Q: What is the target, and where does the binder sit on it?

A: It is protein N-terminal glutamine amidohydrolase from sand flies (Phlebotominae), possibly just one domain. The binder, a nanobody, is modelled against a patch of loops, helix and strand. All effects on binding described here, like the structures behind them, are computed and would need experiments to confirm them.

Q: Here are the sequences, each numbered sequentially, with no antibody numbering scheme.

Target: MTQDFILFPKIGECSYVSCYCEENVWKLCEQVKKNNPGELPKCYSVFVSNAGRTVPLWRQKAGRGDDKVVIWDYHVFFMHCVGPNRCLVYDLDTTLPFPTYFHKYVTETFRSDLALRPEHH

Starting nanobody: QVQLVESGGGVVQAGGSLRLSCAASGSDFDIAASAWYRQAPGNVRRLVAAIRSTNGITNYEDSVRGRFTISRDNAENTVSLQMNSLKPEDTAIYYCNVRVFPVGSLSLYRSWGQGTQVTVSS

Folding the sequences together gives this model.
Amino acid sequence: MTQDFILFPKIGECSYVSCYCEENVWKLCEQVKKNNPGELPKCYSVFVSNAGRTVPLWRQKAGRGDDKVVIWDYHVFFMHCVGPNRCLVYDLDTTLPFPTYFHKYVTETFRSDLALRPEHH
Amino acid sequence: QVQLVESGGGVVQAGGSLRLSCAASGSDFDIAASAWYRQAPGNVRRLVAAIRSTNGITNYEDSVRGRFTISRDNAENTVSLQMNSLKPEDTAIYYCNVRVFPVGSLSLYRSWGQGTQVTVSS
């Protein structure tokens, strides 16, 4: 079994302030450009939105209570696709592992209809 | 609603210092994080520094690290940016930003100040 390439092996090396998701993602892209430029074509900024600009996300560091839910106006996370249907999510606002595979991230994070729009770098 | 008023901008010689202040007014909000952004002419607004309210963790844009310090005063509900060793490329409009939860709400809002001009002359 081939192990997936991990762009950011420690969250501490990418420690940015939670709640500033666009800026965090931009900084992660900058690190790839600097440290692993050959991987950049496989990297995506994924915007999460809906018509009401009320995007409930679970497993959030800023969340309160047992469910740790935050309602964002929109959210952005970094995704690195290491193979077909094999994408790793790097999200500095989630309590999920850094990184988390995309299907697990989606299953644990979303409980409603949401629009996901990846933007290639 | 949280209202933000920036102060402390102005004209300063290269190598000088300025301290920006952002006073948050309003009741019934918890500030989760605060930041300073800047926008130079012809450029997009970019993050300069951020601070997390609960644990005081900070982050800085690389070009200002070691020269600028973001801090919070919870008693005065104020976030400040101490800017030392200023350079002409620091010239910009500086904006205060906060991420807030209204009391009793799960919704994370953002609010912006009006901006304060910083001009660094050679």

How do they meet?

A: Nanobody Ala33, Ala35, Tyr37, Ala50, Asn97 and Arg99 surround target Tyr20. The nanobody's third binding loop, CDR3, pairs backbone to backbone with target Ile71, while its Asp30 and Arg110 form salt bridges to target Arg64 and Asp73. This design is the first baseline.

Q: What happens when the nanobody takes serine 34 to leucine and leucine 106 to phenylalanine?

A: The pair is predicted to destabilize the complex greatly. In the baseline, Ser34 only grazes target Tyr20, while Leu106 rests against target Val69 and Ile71. The mutant cannot be placed reliably, so neither substitution can be singled out.

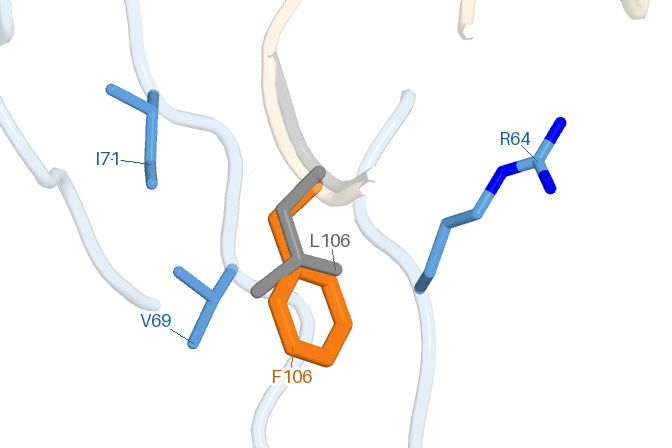
Leucine 106 to phenylalanine, with the old side chain gray, the new one orange, and target Arg64, Val69 and Ile71 blue. In every panel, a dashed line is a polar contact in that particular model; the text counts only contacts that most of the models share.

Q: What about isoleucine 51 to methionine?

A: Predicted stability is about unchanged, and the baseline stays. Both side chains at this CDR2 position hardly reach target Val17, and a new contact between nanobody Ala33 and target Cys19 brings no evident benefit.

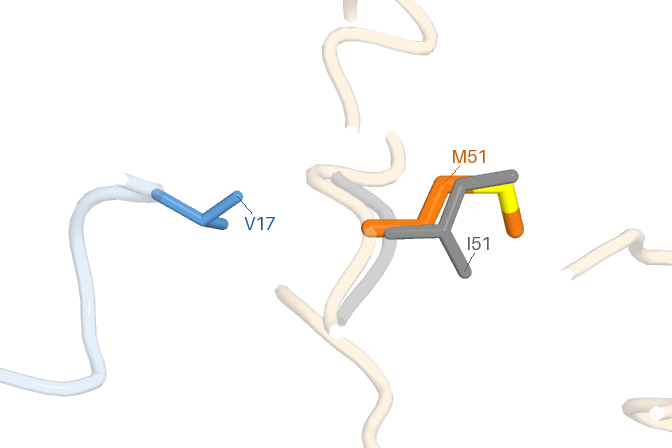
Isoleucine 51 to methionine, near target Val17.

Q: And alanine 35 to methionine with arginine 99 to phenylalanine?

A: A large destabilization is predicted, with no dependable binding geometry. Baseline Ala35 lies against target Tyr20 and hydrogen-bonds to it through the backbone, while Arg99 bonds to the backbone of target Cys19. Methionine may crowd the ring, and phenylalanine lacks arginine's hydrogen-bond donors; either could be responsible.

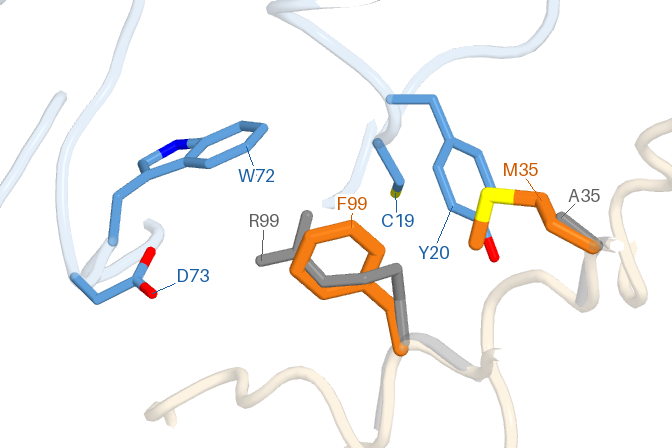
Arginine 99 to phenylalanine and alanine 35 to methionine, overlaid on the baseline pose with target Cys19, Tyr20, Trp72 and Asp73.

Q: How do alanine 50 to methionine and leucine 108 to phenylalanine fare?

A: They are predicted to destabilize the complex severely. Ala50 normally fits against target Val17 and Tyr20, and Leu108 against target Cys19, Val70 and Trp72. Added bulk may not fit at one or both sites, though the mutant's placement is too uncertain to show this.

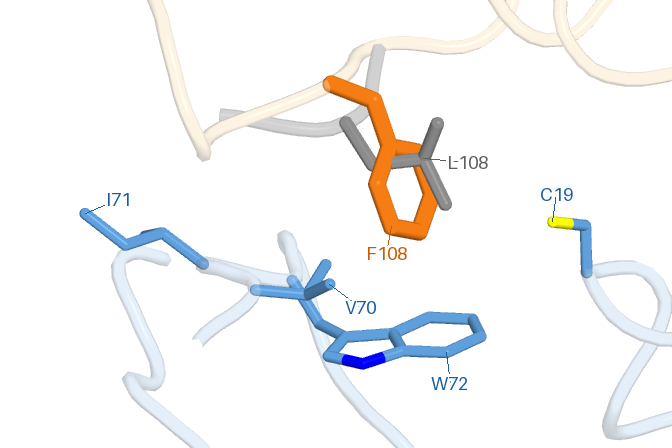
Leucine 108 to phenylalanine, overlaid on the baseline pose with target Cys19, Val70, Ile71 and Trp72.

Q: What does phenylalanine 101 to proline do?

A: It is predicted to destabilize the complex strongly, leaving no trustworthy arrangement. Phe101, in CDR3, covers target Ala62, Arg64 and Val70. Proline removes that aromatic surface and restricts the backbone, which could also distort the loop.

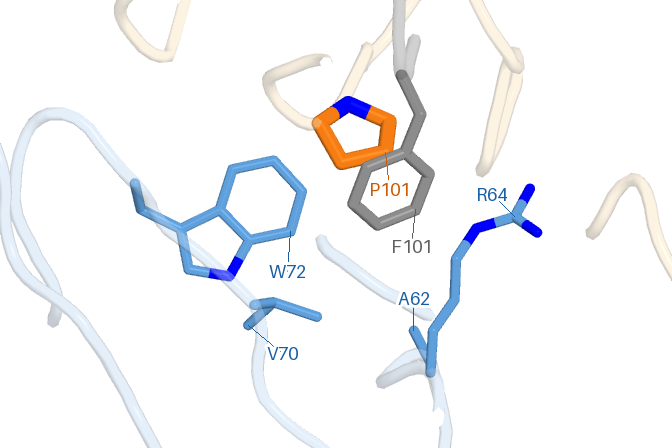
Phenylalanine 101 to proline, with target Ala62, Arg64, Val70 and Trp72.

Q: And serine 107 to tyrosine?

A: This mutant is predicted to stabilize the complex and becomes the baseline. Serine only brushes target Ile71, whereas tyrosine lies against target Thr54, Ile71 and Asp73 and hydrogen-bonds to the backbone of target Arg53. A ring with a polar tip plausibly suits this mixed surface. Nanobody Ala33 also gains contact with target Cys19.

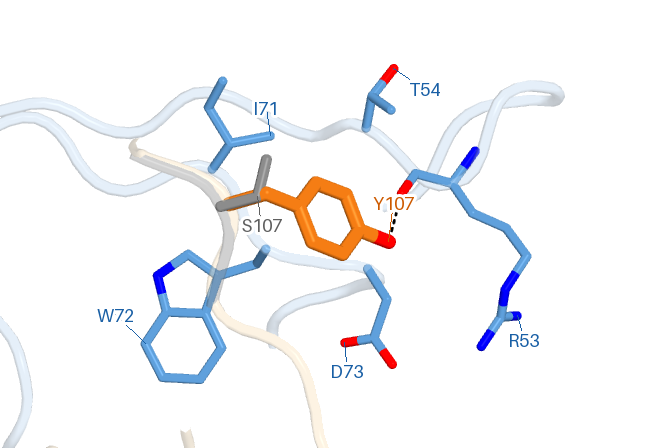
Serine 107 to tyrosine, with target Arg53, Thr54, Ile71 and Asp73.

Q: What comes of asparagine 59 to methionine?

A: The complex is predicted to be about as stable as before, so the baseline holds. Asparagine contacts target Ser15 and Tyr16; methionine reaches target Tyr16, Val17 and Lys27. Losses elsewhere may offset this, as nanobody Leu106 leaves target Val69 and nanobody Tyr107 leaves target Arg53 and Asp73.

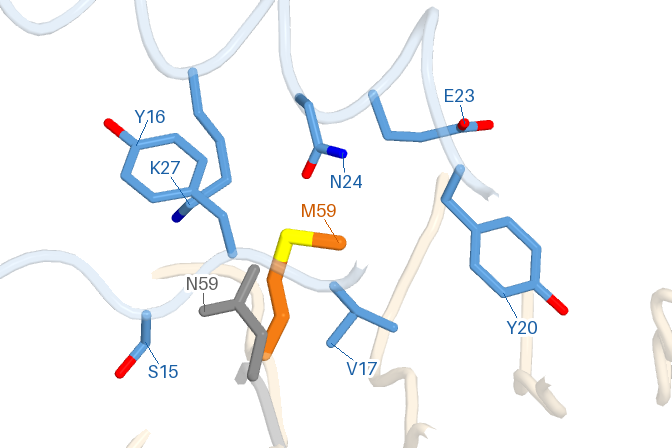
Asparagine 59 to methionine, with target Ser15, Tyr16, Val17 and Lys27.

Q: How about alanine 35 to leucine?

A: The prediction is a heavily destabilized complex, with no reliable placement. Alanine's methyl group sits by target Tyr20, and a branched leucine probably has no room there. The earlier mutant carrying methionine at this position fits that reading.

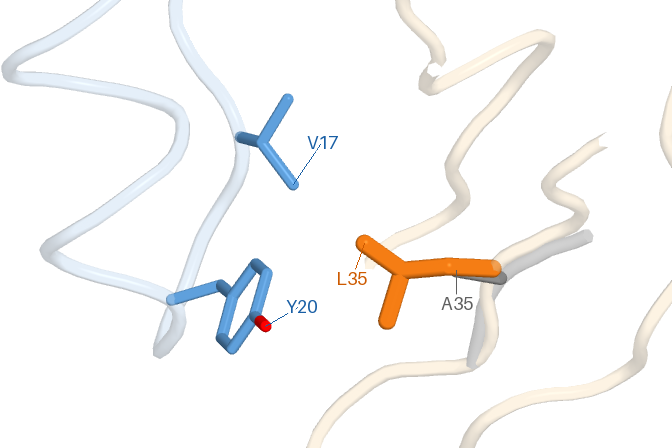
Alanine 35 to leucine, with target Val17 and Tyr20.

Q: What if arginine 52 to glycine accompanies asparagine 59 to methionine?

A: Together they are predicted to stabilize the complex, and both enter the baseline. Glycine gives up arginine's hydrogen bond to target Ser18 and most of its contact with target Val17. Met59 again meets target Tyr16, Val17 and Lys27. Nanobody Asp62 gains a salt bridge to that lysine, while Ala33 loses target Cys19. Since methionine alone is neutral, removing arginine appears to make the difference, at least alongside Met59, perhaps by letting this side of the nanobody settle differently.

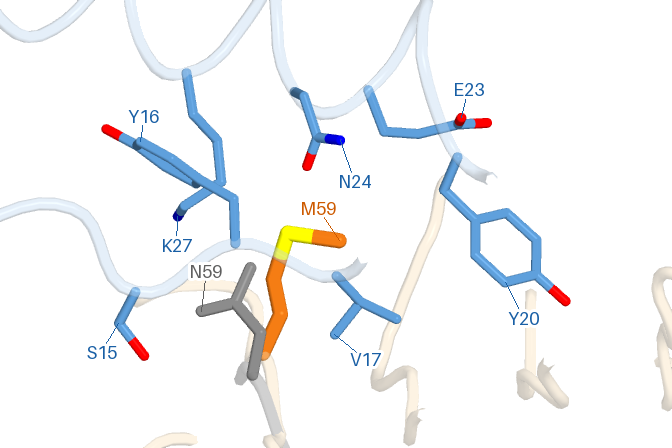
Asparagine 59 to methionine, with target Tyr16, Val17, Glu23 and Lys27.

Q: What is the effect of alanine 50 to histidine?

A: It is predicted to destabilize the complex sharply. Histidine still touches target Val17 and Tyr20, but nanobody Tyr37 loses its packing against that tyrosine. The larger, more polar side chain probably disturbs a close fit around the ring.

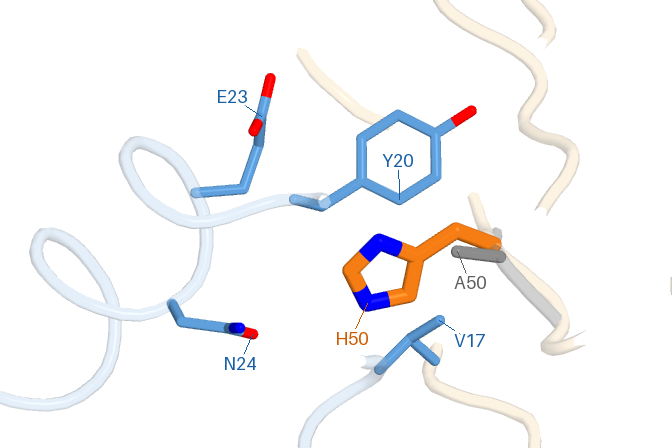
Alanine 50 to histidine, with target Val17, Tyr20, Glu23 and Asn24.

Q: And tyrosine 107 to histidine with arginine 110 to alanine?

A: Destabilization is predicted. His107 keeps target Thr54 and Ile71, but loses target Asp73 and the bond to target Arg53. Ala110 gives up arginine's salt bridge to target Asp73 and its contact with target Tyr74. The bridge from nanobody Asp62 to target Lys27 also goes. Either substitution could account for the decline.

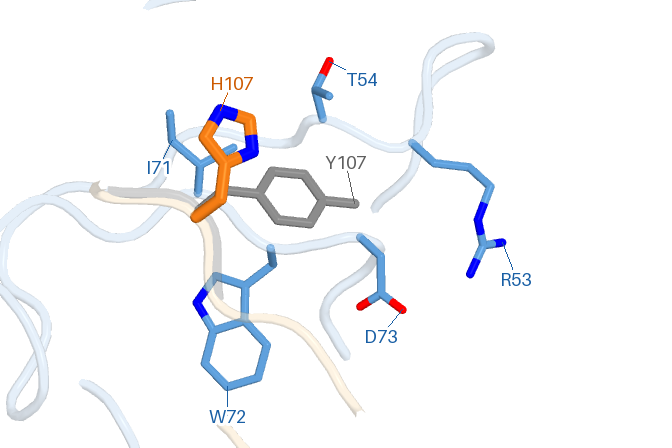
Tyrosine 107 to histidine, with target Arg53, Thr54, Ile71 and Asp73.

Q: How does isoleucine 51 to lysine turn out?

A: Lysine is predicted to destabilize the complex. Like isoleucine, it scarcely meets target Val17, and nanobody Arg99 even gains a salt bridge to target Asp73, so the contacts do not explain the result. Since methionine is tolerated, the nanobody's own fold may prefer a hydrophobic residue here.

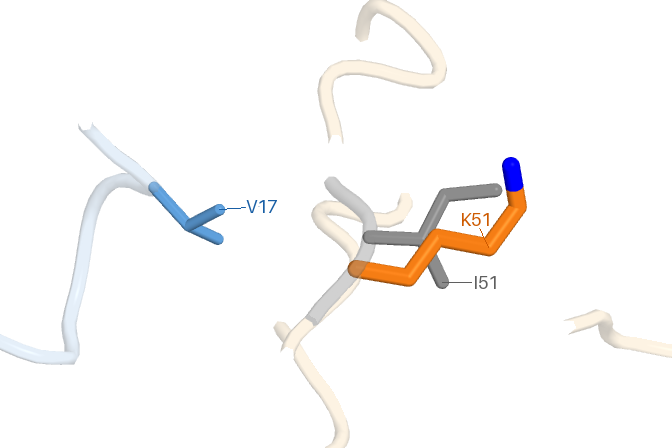
Isoleucine 51 to lysine, near target Val17.

Q: What about arginine 110 to tyrosine?

A: This is predicted to destabilize the complex greatly. Tyrosine touches target Asp73, but the salt bridge and the contact with target Tyr74 are gone. A neutral ring apparently cannot replace a positive charge facing that carboxylate.

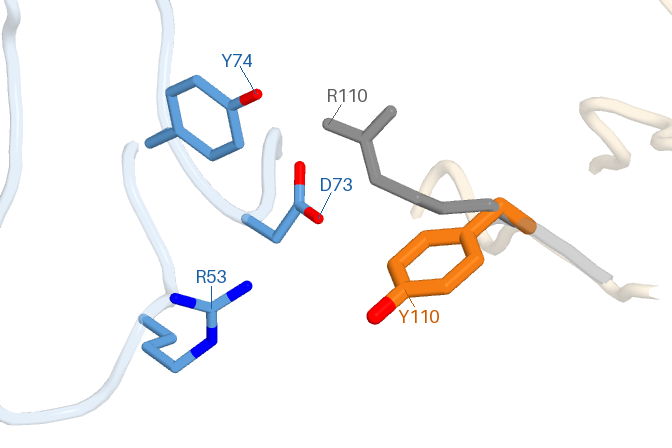
Arginine 110 to tyrosine, with target Arg53, Asp73 and Tyr74.

Q: And valine 98 to tryptophan with arginine 110 to histidine?

A: A major loss of stability is predicted. Nanobody position 98 only skims target Tyr20 with either side chain. His110, shorter than arginine and mostly uncharged, hardly reaches target Asp73. The lost salt bridge fits the other mutants at 110, though tryptophan's bulk may contribute.

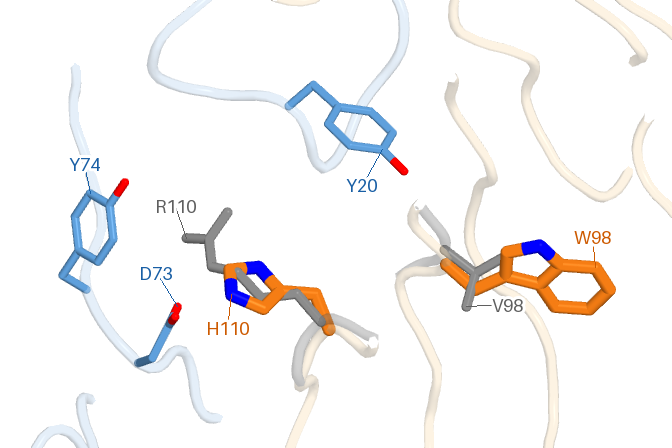
Arginine 110 to histidine and valine 98 to tryptophan, with target Tyr20, Asp73 and Tyr74.

Q: What do threonine 58 to glutamate and leucine 108 to methionine give?

A: They are predicted to destabilize the complex. Glu58, like threonine, is only marginally in touch with target Ser15 and Val17. Met108 keeps target Val70, Trp72 and the backbone bond to Ile71, but loses target Cys19. Nanobody Phe101 and Pro102 gain backbone hydrogen bonds to target Arg64, while Phe101 leaves target Ala62. The two substitutions' effects cannot be separated.

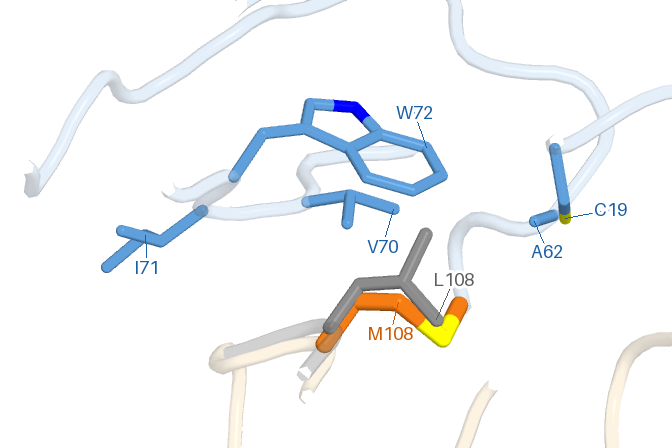
Leucine 108 to methionine, with target Cys19, Val70, Ile71 and Trp72.

Q: How about phenylalanine 101 to aspartate with leucine 106 to asparagine?

A: This mutant is predicted to destabilize the complex severely. Asp101 trades the ring's packing for a salt bridge to target Arg64, while nanobody Asp30 loses its own. Asn106 keeps its contact and backbone bond with target Ile71 but misses target Val69. Nanobody Arg99 shifts from target Tyr20 toward Trp72 and Asp73, and nanobody Tyr107 loses target Thr54. The new charge pairs probably cannot repay the lost hydrophobic contact.

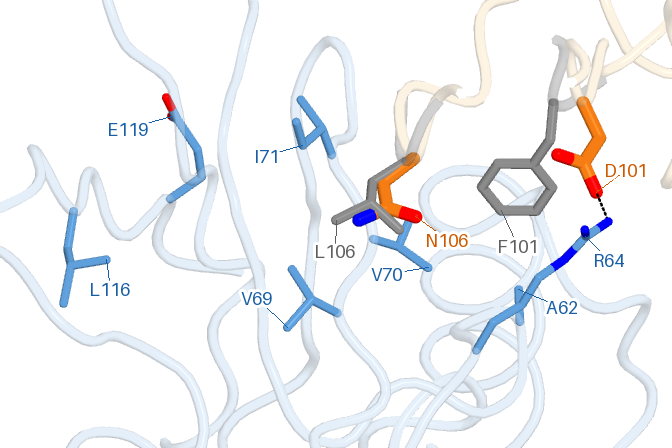
Leucine 106 to asparagine and phenylalanine 101 to aspartate, with target Ala62, Arg64, Val69, Val70 and Ile71.

Q: What happens with isoleucine 57 to tyrosine?

A: Tyrosine is predicted to stabilize the complex and joins the baseline. Isoleucine in this CDR2 position only grazes target Tyr16 and Val17, whereas the new ring rests against Tyr16. Nanobody Met59 also gains contact with target Glu23. Packing between the two aromatic residues plausibly supplies the benefit.

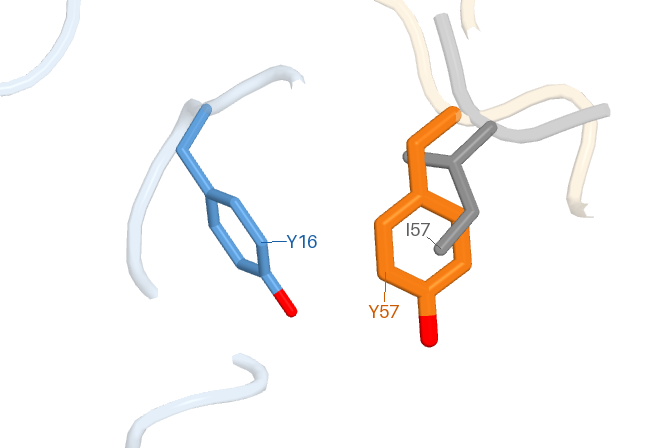
Isoleucine 57 to tyrosine, with target Tyr16.

Q: And phenylalanine 101 to tyrosine with leucine 108 to methionine?

A: The combination is predicted to destabilize the complex. Tyr101 exchanges packing against target Ala62 and Val70 for a hydrogen bond to the Ala62 backbone and contact with target Arg64. The backbones of nanobody Tyr101 and Pro102 also bond to that arginine, and Met108 retains leucine's contacts. Extra hydrogen bonds evidently guarantee no gain, but neither substitution is tested alone.

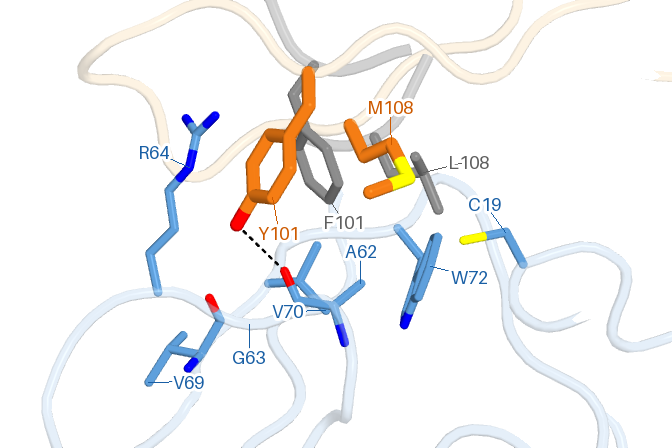
Leucine 108 to methionine and phenylalanine 101 to tyrosine, with target Cys19, Ala62, Arg64, Val70 and Trp72.

Q: Which design comes out best overall?

A: The one carrying arginine 52 to glycine, isoleucine 57 to tyrosine, asparagine 59 to methionine and serine 107 to tyrosine. Its complex is predicted to be far more stable than the starting one, and its interface is modelled with confidence.

Its sequence: QVQLVESGGGVVQAGGSLRLSCAASGSDFDIAASAWYRQAPGNVRRLVAAIGSTNGYTMYEDSVRGRFTISRDNAENTVSLQMNSLKPEDTAIYYCNVRVFPVGSLYLYRSWGQGTQVTVSS

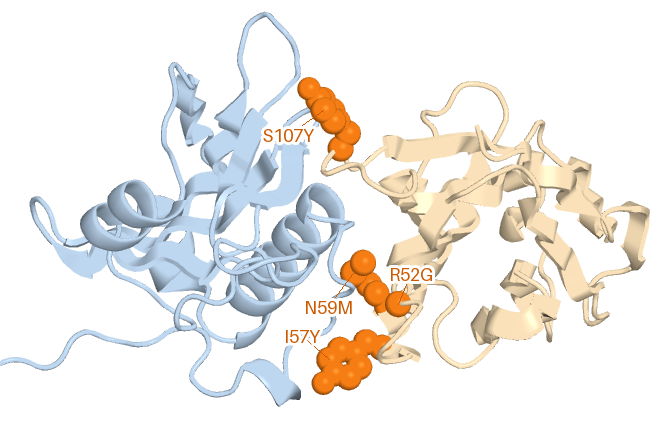
The whole final complex, with the target pale blue, the nanobody pale orange and the side chains that differ from the start as orange spheres.

Q: So what does this target want from a binder?

A: The predictions favor a snug pocket for target Tyr20, with small alanines at nanobody positions 35 and 50, and Tyr37, Asn97 and Arg99 around the ring. In CDR3, they favor keeping hydrophobic Phe101, Leu106 and Leu108 along the target strand, and positively charged Arg110 opposite target Asp73. Predicted gains come from tyrosines at nanobody positions 57 and 107, where contact starts out slight, and from glycine at 52 combined with methionine at 59.

They disfavor bulk at nanobody positions 35 and 50, lysine at 51, proline at 101 and loss of arginine at 110. Polar replacements at 101 and 106, and methionine or phenylalanine at 108, also look unpromising, though that evidence comes only from paired substitutions.